# Editing an antibody Fv against an integrase DNA-binding domain

The target was an integrase DNA-binding domain-containing protein from Enterobacterales.

Target sequence: MLLNDFKIRSAKPTDKAYTLNDGKGLSLIISPNGVKGWRFRYQFGGKAHMISFGVYGPVSLADARRQREEAKSALANGTNPSDARKAEKIALKYPAKKYL

Starting Fv, numbered sequentially along each chain: VH: QVQLKQSGAELMKPGASVKISCKATGYTFTKYYMEWVKQRPGHGLEWIGEIFPGTGSTNYNEKFKGKATLTADTSSNTAYMQLSSLTSEDSAVYYCARLVTIPYNKGGRVDGAFWGQGTSVTVSS VL: DIQLTQSPASLSASVGETVTITCRASGNLDGSVAWYQQKQGKSPQLLVYNADNLLDGVPSRFSGSGSGTQYSLKINSLQPEDFGNYYCQHLGSRVITFGGGTKLELK

Backbone model:
């Protein structure tokens, strides 16, 4: 089942981190400290990769889904999304938090 | 049994600060977000922000940044909201609330929503 | 930020009637909607969560529905204890938003 903001906000932190999936490589890690972090998992060059799209709240569900589609487009063009994110971080952008 | 008990009504002068308490019983205080909500007659309900008491992490409605400060004391299971530089626009009933949750490890059963009784703040003009 | 427009602002109805309260949004809510009842002098009480899930203990005459930008609370066979104020709530990623409220008065 795809996520919505109710499902995300109603997710209770536990003593161990756990994951809620939105499909197509996008997931949300619910940390014991209450931080909810966006992750995108993908294959590139025969290896598994994972990158962060930021923290739920400042990064909305819609923002995270947009970043997933951008990353999938990069993969389709033979570009590692991690490399594309490096280039983007050189330019000024809105702050993103990591709590992991 | 979950209970949120708020401090009593406050009558304040303009420019002062007030601190409202919300004592939680009947659940693990550090594992749930606490929400704060303002209700003025004719203006309905407005979300002020939230705090996760386990870490003290907060998120605010942009409208209330600089006005409201949320804190929690885990030794007393009490959340606090401080309102600064009071004006007549701050006269309202303020609620703390724990919104509906679904415990992941309990098969997704709903853990209901709970609200404090409200704290009336009146700022004389 | 998403704006919620709740209608009607007030409503009079008789016991036994069916009434519908509507919450319209400026953007897609994707079902992240709750409905609350508030009696005068009391705190809000949750009725419906995630658009159409009735909270345990709430009478089955209450139901929620909707998708996208429009959501409704329906009360079948209205009872005297149902009068009061009703609010929709959107749980957004950044902000929680409430509708302006509906005052339900029994004739």
């Amino acid at each position: 089942m795809l996520l919505n903001d109710f499902k995300i906000r109603s997710a209770k932190p536990t003593d161990k981190a756990y994951t809620l999936n939105d499909g197509k490589g996008l997931s949300l890690i619910i940390s014991p400290n209450g931080v909810k972090g966006w992750r995108f998992r993908y294959q590139f060059g025969g290896k598994a990769h994972m990158i962060s799209f930021g923290v739920y709240g400042p990064v909305s569900l819609a923002d995270a889904r947009r970043q997933r589609e951008e990353a999938k487009s990069a993969l389709a063009n033979g570009t590692n999304p991690s490399d594309a994110r490096k280039a983007e971080k050189i330019a000024l952008k809105y702050p993103a938090k990591k709590y992991l | 049994q979950v209970q949120l008990k708020q401090s009593g009504a406050e009558l304040m002068k303009p420019g002062a600060s007030v601190k409202i308490s919300c004592k939680a019983t009947g659940y693990t205080f550090t594992k749930y977000y606490m929400e704060w909500v303002k209700q003025r007659p004719g203006h309905g309900l407005e979300w002020i922000g939230e705090i996760f008491p386990g870490t003290g992490s907060t998120n605010y409605n942009e409208k209330f940044k600089g006005k409201a400060t949320l804190t929690a004391d885990t030794s007393s299971n009490t959340a606090y909201m401080q309102l600064s530089s009071l004006t007549s626009e701050d006269s309202a009933v303020y609620y703390c609330a724990r919104l509906v949750t679904i415990p992941y490890n309990k098969g997704g059963r709903v853990d209901g929503a709970f609200w404090g009784q409200g704290t009336s703040v009146t700022v004389s003009s | 930020d998403i704006q919620l427009t709740q209608s009607p602002a007030s409503l009079s109805a008789s016991v036994g009637e069916t009434v519908t309260i509507t919450c319209r949004a400026s953007g897609n809510l994707d079902g992240s909607v709750a409905w609350y009842q508030q009696k005068q002098g009391k705190s809000p009480q949750l009725l419906v969560y995630n658009a159409d899930n009735l909270l345990d203990g709430v009478p089955s005459r209450f139901s929620g529905s909707g998708s996208g930008t429009q959501y409704s609370l329906k009360i079948n066979s209205l009872q005297p204890e149902d009068f009061g104020n009703y609010y929709c709530q959107h749980l957004g990623s950044r902000v929680i938003t409430f509708g302006g409220g509906t005052k339900l008065e029994l004739k």

All structures and binding changes here were computed from predicted interfaces, and none was measured.

## Round 1: light-chain S32→L and L91→N

Light-chain S32, in CDR-L1, lay against target D5 and F6 and hydrogen-bonded to the F6 backbone. Light-chain L91, in CDR-L3, packed against target R9. Together, S32→L and L91→N were predicted to weaken binding sharply relative to the parent (the best design so far), so the starting Fv kept that role. The variant could not be placed reliably. Losing either the serine hydroxyl or the leucine's nonpolar surface could have been responsible.

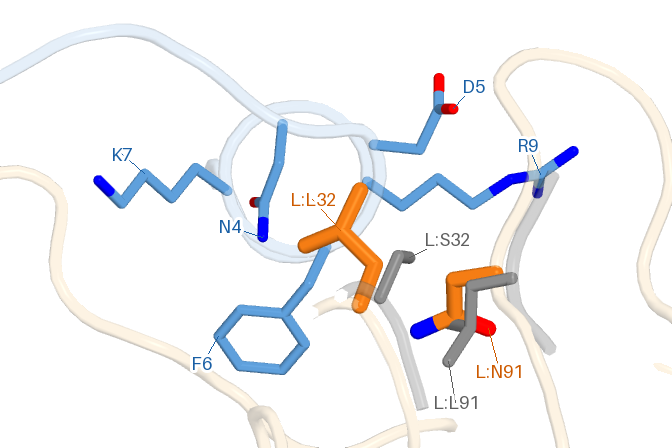
Light-chain S32→L and L91→N on the parent's pose near target D5, F6 and R9, with old side chains gray, new ones orange and target residues blue. The close-ups each come from a single predicted structure, whose polar contacts are dashed; the description keeps to bonds found in a majority of the models.

## Round 2: heavy-chain F52→D and light-chain S32→F

Heavy-chain F52, in CDR-H2, covered target P13, N33 and G34, while light-chain S32 met the helix at target F6. Against the parent, the F52→D and S32→F variant lost heavily on predicted affinity and was dropped. No dependable pose emerged. Aspartate may have stripped away useful packing, or phenylalanine may have crowded the helix.

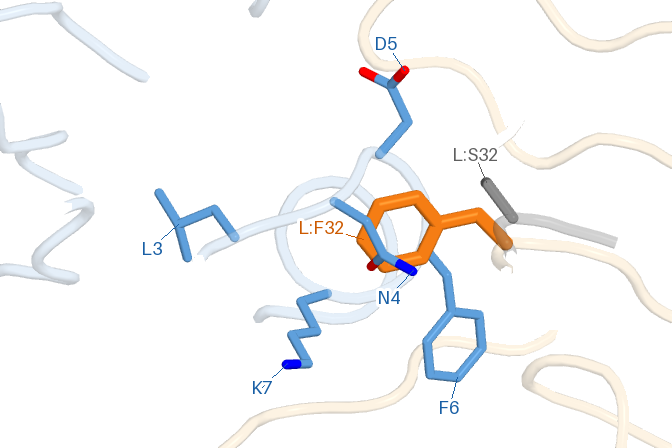
Light-chain S32→F on the parent's pose, beside target N4, D5 and F6.

## Round 3: heavy-chain Y104→N and light-chain S93→G

Heavy-chain Y104, in CDR-H3, rested on target Y18. Light-chain S93, in CDR-L3, hydrogen-bonded to target D5, R9 and the L61 backbone, and packed against Y56 and S60. Introduced together, Y104→N and S93→G lowered predicted affinity and were not kept. Heavy-chain N104 still reached target Y18. Light-chain G93 made backbone hydrogen bonds to target R9 and Y56 but lost the serine's other contacts, a plausible cost that this pairing could not isolate.

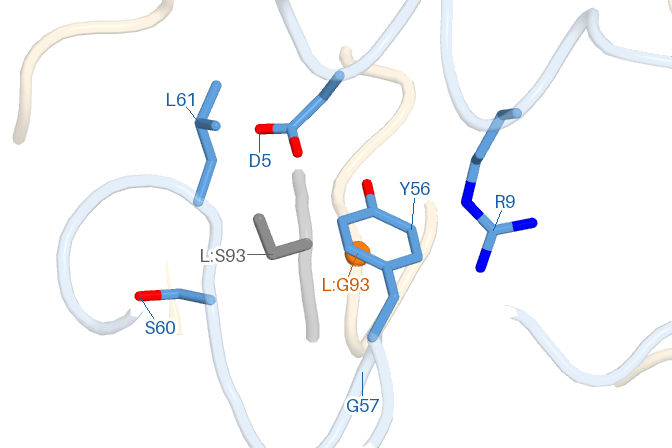
Light-chain S93→G among target D5, R9, Y56, S60 and L61.

## Round 4: light-chain L91→A

L91→A shortened the light-chain leucine that lay against target R9. In the model, it appeared to impair binding severely, and the parent stood. The Fv adopted a different pose, with A91 against target K97 and Y99 and a backbone hydrogen bond to K98. The leucine's bulk probably helped to hold the original arrangement.

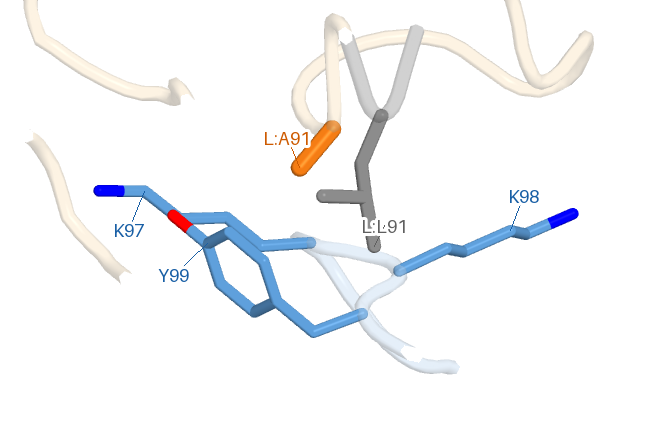
Light-chain L91→A near target K97, K98 and Y99, with the parent overlaid on the variant's pose.

## Round 5: light-chain L91→G

L91→G removed the same R9-facing side chain altogether. With this edit, predicted affinity fell steeply, and the variant was discarded. The pose changed again, leaving a backbone hydrogen bond between light-chain G91 and target K98. Like alanine, glycine presumably offered too little surface for target R9.

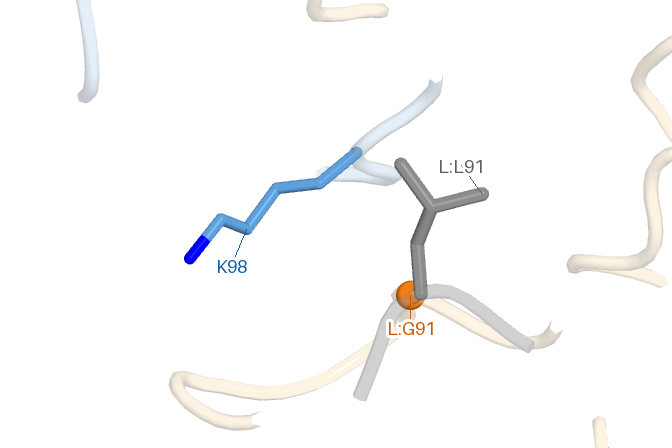
Light-chain L91→G near target K98, with the parent overlaid on the variant's pose.

## Round 6: heavy-chain K31→Q and light-chain D30→P

Heavy-chain K31, in CDR-H1, formed a salt bridge with target D15. Light-chain D30, in CDR-L1, touched target N4 and hydrogen-bonded to it through its own backbone. K31→Q with D30→P was predicted to be far weaker than the parent and was set aside. Its pose was uncertain. Glutamine lacks the charge for a salt bridge, and proline restricts the backbone and has no amide hydrogen, so either might have contributed.

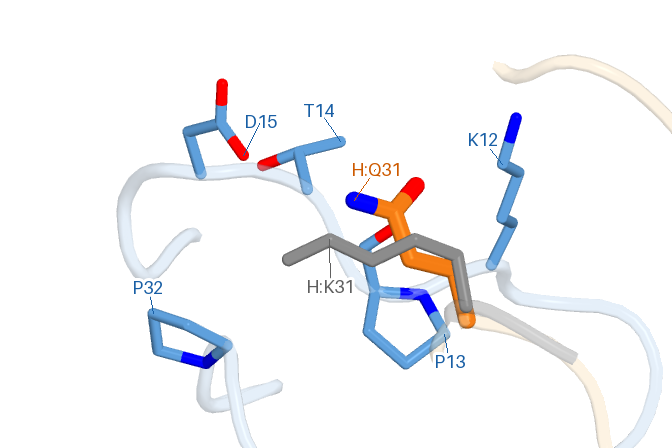
Heavy-chain K31→Q on the parent's pose, near target P13, D15 and P32.

## Round 7: light-chain S32→Y

S32→Y put a hydroxyl-bearing ring in place of the light-chain serine bonded to the target F6 backbone. The computational screen predicted much weaker binding, leaving the parent unchanged. No credible complex was found. Tyrosine holds its hydroxyl much farther out, and probably could not fit so close to the helix.

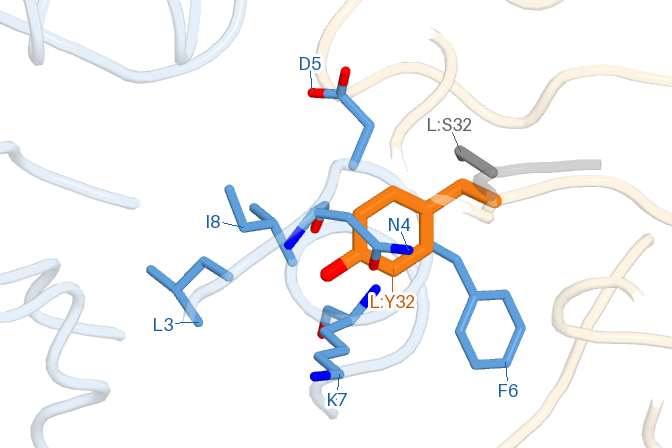
Light-chain S32→Y on the parent's pose, beside target D5, F6 and K7.

## Round 8: light-chain D30→T

D30→T replaced the light-chain aspartate touching target N4 with a neutral, branched residue. The variant trailed the parent by a wide margin in predicted affinity and was dropped. T30 kept the backbone hydrogen bond to target N4 but not the packing, and light-chain S93 lost a hydrogen bond to target D5. These modest changes did not fully explain so large a loss.

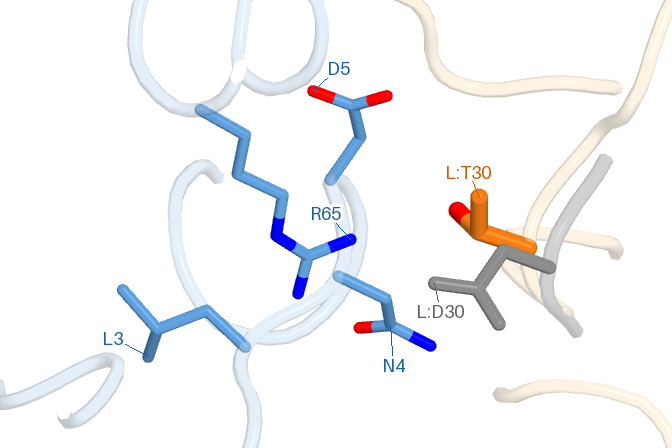
Light-chain D30→T near target N4, D5 and R65.

## Round 9: heavy-chain E50→K

Heavy-chain E50, in CDR-H2, formed a salt bridge with target R9. Introduced into the binder, E50→K badly compromised predicted affinity and was not retained. The model settled on no trustworthy pose. Charge reversal likely turned attraction to the arginine into repulsion.

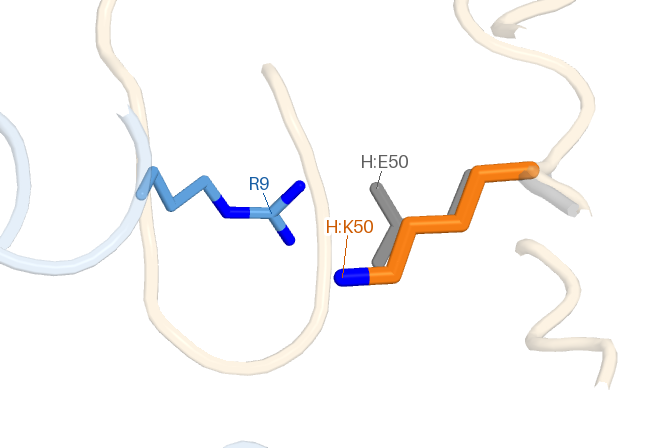
Heavy-chain E50→K beside target R9.

## Round 10: heavy-chain Y32→K and light-chain L91→M

Heavy-chain Y32, in CDR-H1, packed against and hydrogen-bonded to target K12, while light-chain L91 flanked target R9. Y32→K with L91→M appeared to impair modelled binding greatly, so the parent remained. The variant's placement was unreliable. The new lysine may have repelled target K12, or flexible methionine may have supported R9 less well than leucine.

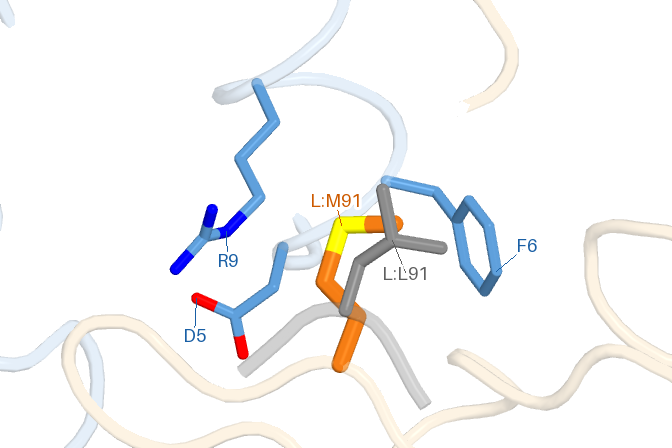
Light-chain L91→M near target D5, F6 and R9.

## Round 11: light-chain L91→Y

L91→Y placed an aromatic side chain at the light-chain position packed against target R9. Predicted affinity dropped sharply, and the edit was discarded. With no convincing pose to inspect, the cause stayed uncertain, though the ring's polar tip may have been hard to accommodate.

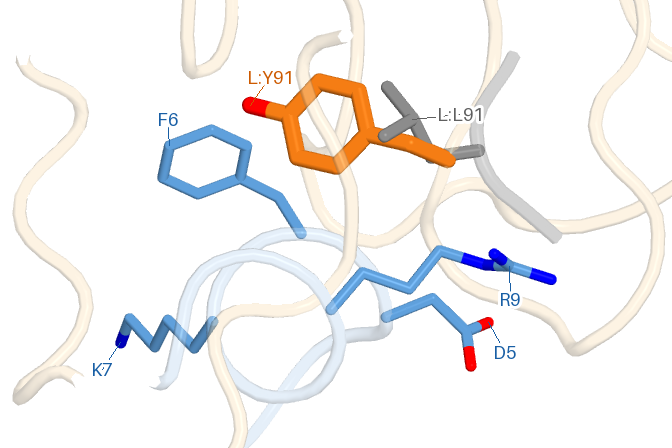
Light-chain L91→Y on the parent's pose, near target D5, F6 and R9.

## Round 12: light-chain S32→K

S32→K exchanged the light-chain serine beside target D5 and F6 for a long, positive side chain. The prediction against the parent was far weaker binding, and the edit was dropped. The Fv found no reliable pose. Any attraction to target D5 was apparently outweighed by added bulk or loss of the serine's hydrogen bond.

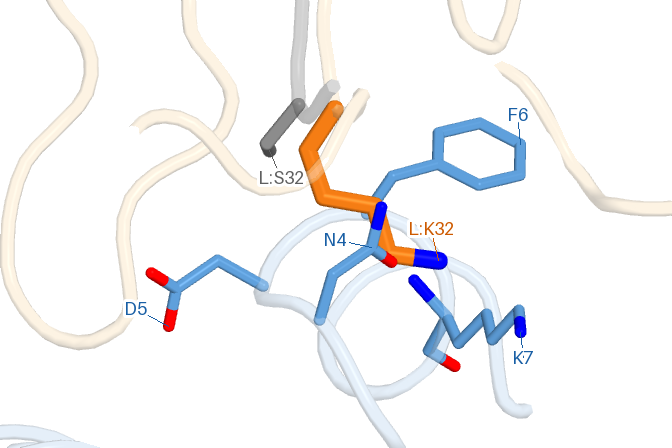
Light-chain S32→K on the parent's pose, beside target D5, F6 and K7.

## Round 13: light-chain S32→R

S32→R offered another positive replacement for the light-chain serine bonded to the target F6 backbone. It was predicted to weaken binding greatly and was not kept. Again the pose was unresolved. Nonpolar, aromatic and basic replacements had now fared alike, and all were larger than serine, which suggested limited room.

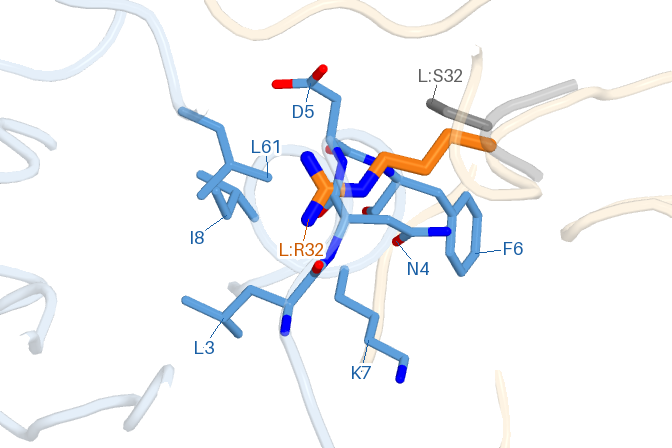
Light-chain S32→R on the parent's pose, near target D5, F6 and L61.

## Round 14: heavy-chain Y33→R and light-chain L91→F

Heavy-chain Y33, in CDR-H1, hydrogen-bonded to the target G34 backbone, and light-chain L91 contacted target R9. The Y33→R and L91→F variant lost to the parent on predicted affinity and was set aside. Heavy-chain R33 sat near the like charges of target R9 and K36, a likely penalty. Light-chain F91 packed against target F6 and R9, so a nonpolar ring could apparently fit, although its own effect was not isolated.

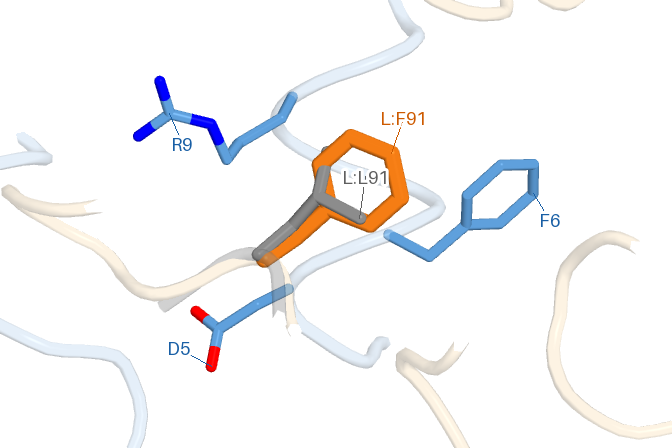
Light-chain L91→F beside target D5, F6 and R9.

## Round 15: light-chain G92→Y

Light-chain G92, in CDR-L3, hydrogen-bonded to target R9 through its backbone. G92→Y gave a severely reduced predicted affinity, and the starting Fv remained the parent. No pose could be assigned with confidence. The loop may have needed glycine's small size or its unusual backbone freedom.

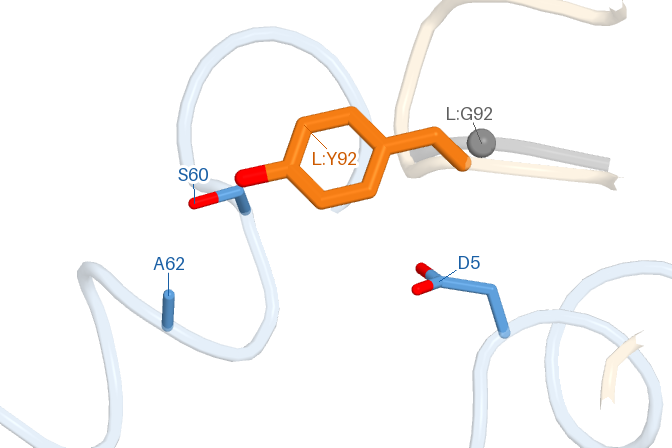
Light-chain G92→Y near target D5, S60 and A62.

## Round 16: heavy-chain S57→Y

Heavy-chain S57, in CDR-H2, had no consistent contact with the target. In the model, S57→Y appeared to improve binding, and the variant became the parent. Y57 packed against target V35. Heavy-chain Y33 gained packing with target G34, while heavy-chain T55 and light-chain S32 gained hydrogen bonds to the target backbone at N33 and D5, respectively. The ring probably reached surface that serine could not, without sacrificing an existing contact.

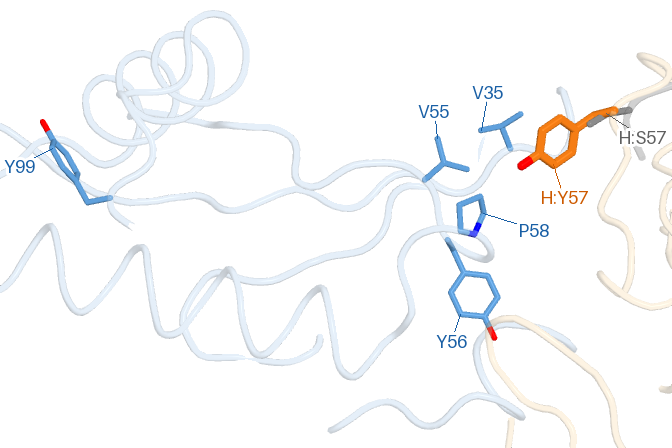
Heavy-chain S57→Y near target V35, Y56 and P58.

## Round 17: heavy-chain Y104→F and light-chain Y49→R

Heavy-chain Y104 lay against target Y18, and light-chain Y49, a framework residue, against target F6. When Y104→F and Y49→R were made together, predicted affinity fell far below the parent's, and neither was carried forward. Both new residues kept those partners, so the contacts did not explain the loss. Arginine may have been a poorer neighbor for target F6, or the heavy-chain tyrosine's hydroxyl may have mattered.

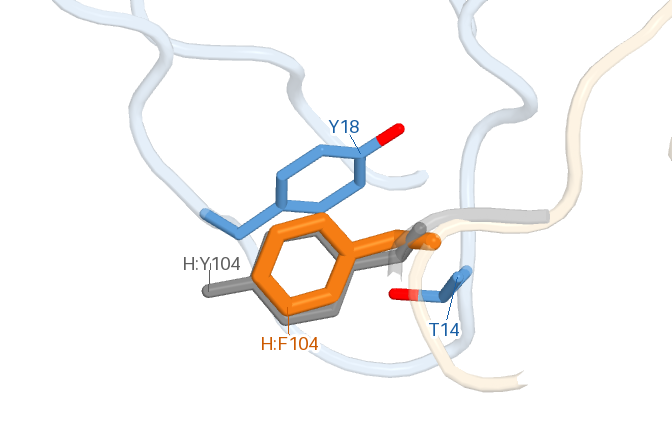
Heavy-chain Y104→F near target T14 and Y18.

## Round 18: heavy-chain P103→D and V110→T

Heavy-chain P103 and V110, both in CDR-H3, had no persistent target contacts. P103→D with V110→T was predicted to bind more strongly than the parent, and both edits were kept. D103 only grazed target K12 and T14, and T110 made no lasting contact. Heavy-chain K31 traded its salt bridge with target D15 for packing against P13 and P32 and a hydrogen bond to the P32 backbone. Heavy-chain Y33 lost its contacts with target G34. A reshaped loop or added negative charge near target K12 may have helped, but neither edit could be credited alone.

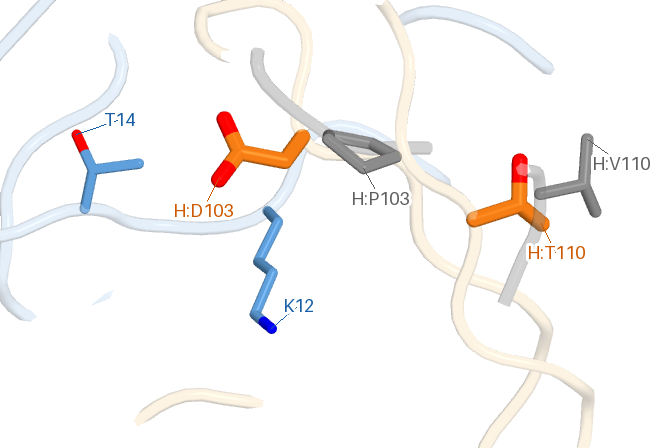
Heavy-chain P103→D and V110→T, shown with target K12 and T14.

## The final design

The best design carried heavy-chain S57→Y, P103→D and V110→T, with the light chain unchanged. Its predicted binding was far better than that of the starting Fv, and its interface was modelled with confidence.

Final sequence: VH: QVQLKQSGAELMKPGASVKISCKATGYTFTKYYMEWVKQRPGHGLEWIGEIFPGTGYTNYNEKFKGKATLTADTSSNTAYMQLSSLTSEDSAVYYCARLVTIDYNKGGRTDGAFWGQGTSVTVSS VL: DIQLTQSPASLSASVGETVTITCRASGNLDGSVAWYQQKQGKSPQLLVYNADNLLDGVPSRFSGSGSGTQYSLKINSLQPEDFGNYYCQHLGSRVITFGGGTKLELK

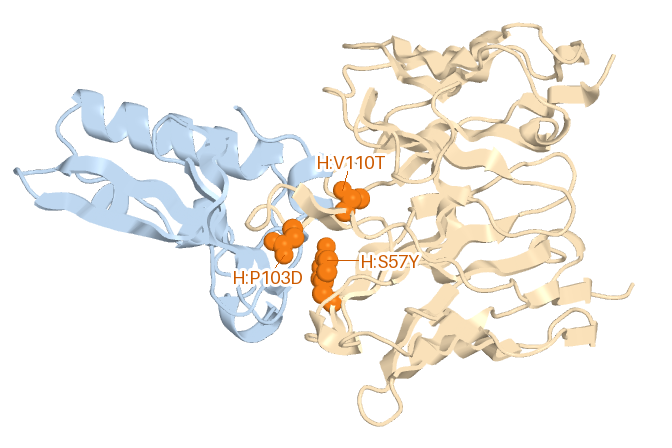
The final complex, with the target pale blue, the binder pale orange and side chains that differ from the start as orange spheres.

## What this target wants from a binder

The predictions favored a close fit around the target helix bearing F6 and R9. In the final model, target R9 formed salt bridges with heavy-chain E35 and E50 and was flanked by light-chain L91 and I96, a combination of negative charge and nonpolar packing. Target F6 was covered by heavy-chain V100 and I102 and light-chain Y49 and N50.

On the light chain, the predictions favored keeping aspartate at 30, a small hydroxyl at 32, leucine at 91 and glycine at 92. Serine at 93 also looked worth keeping, though it was only changed in a pair, and R94 supplied a salt bridge to target D63.

The predicted gains came from heavy-chain positions with no consistent starting contact. Tyrosine was favored at 57, where it ended against target G57 and P58, while heavy-chain F52 covered target G34 and V35. CDR-H3 was favored with D103 and T110 together. In that loop, D111 paired with target K12, and Y104 packed against target K7, A11 and L20.

The predictions argued against positive charge facing target R9, bulk at light-chain 32 or 92, and either a tiny side chain or tyrosine at light-chain 91.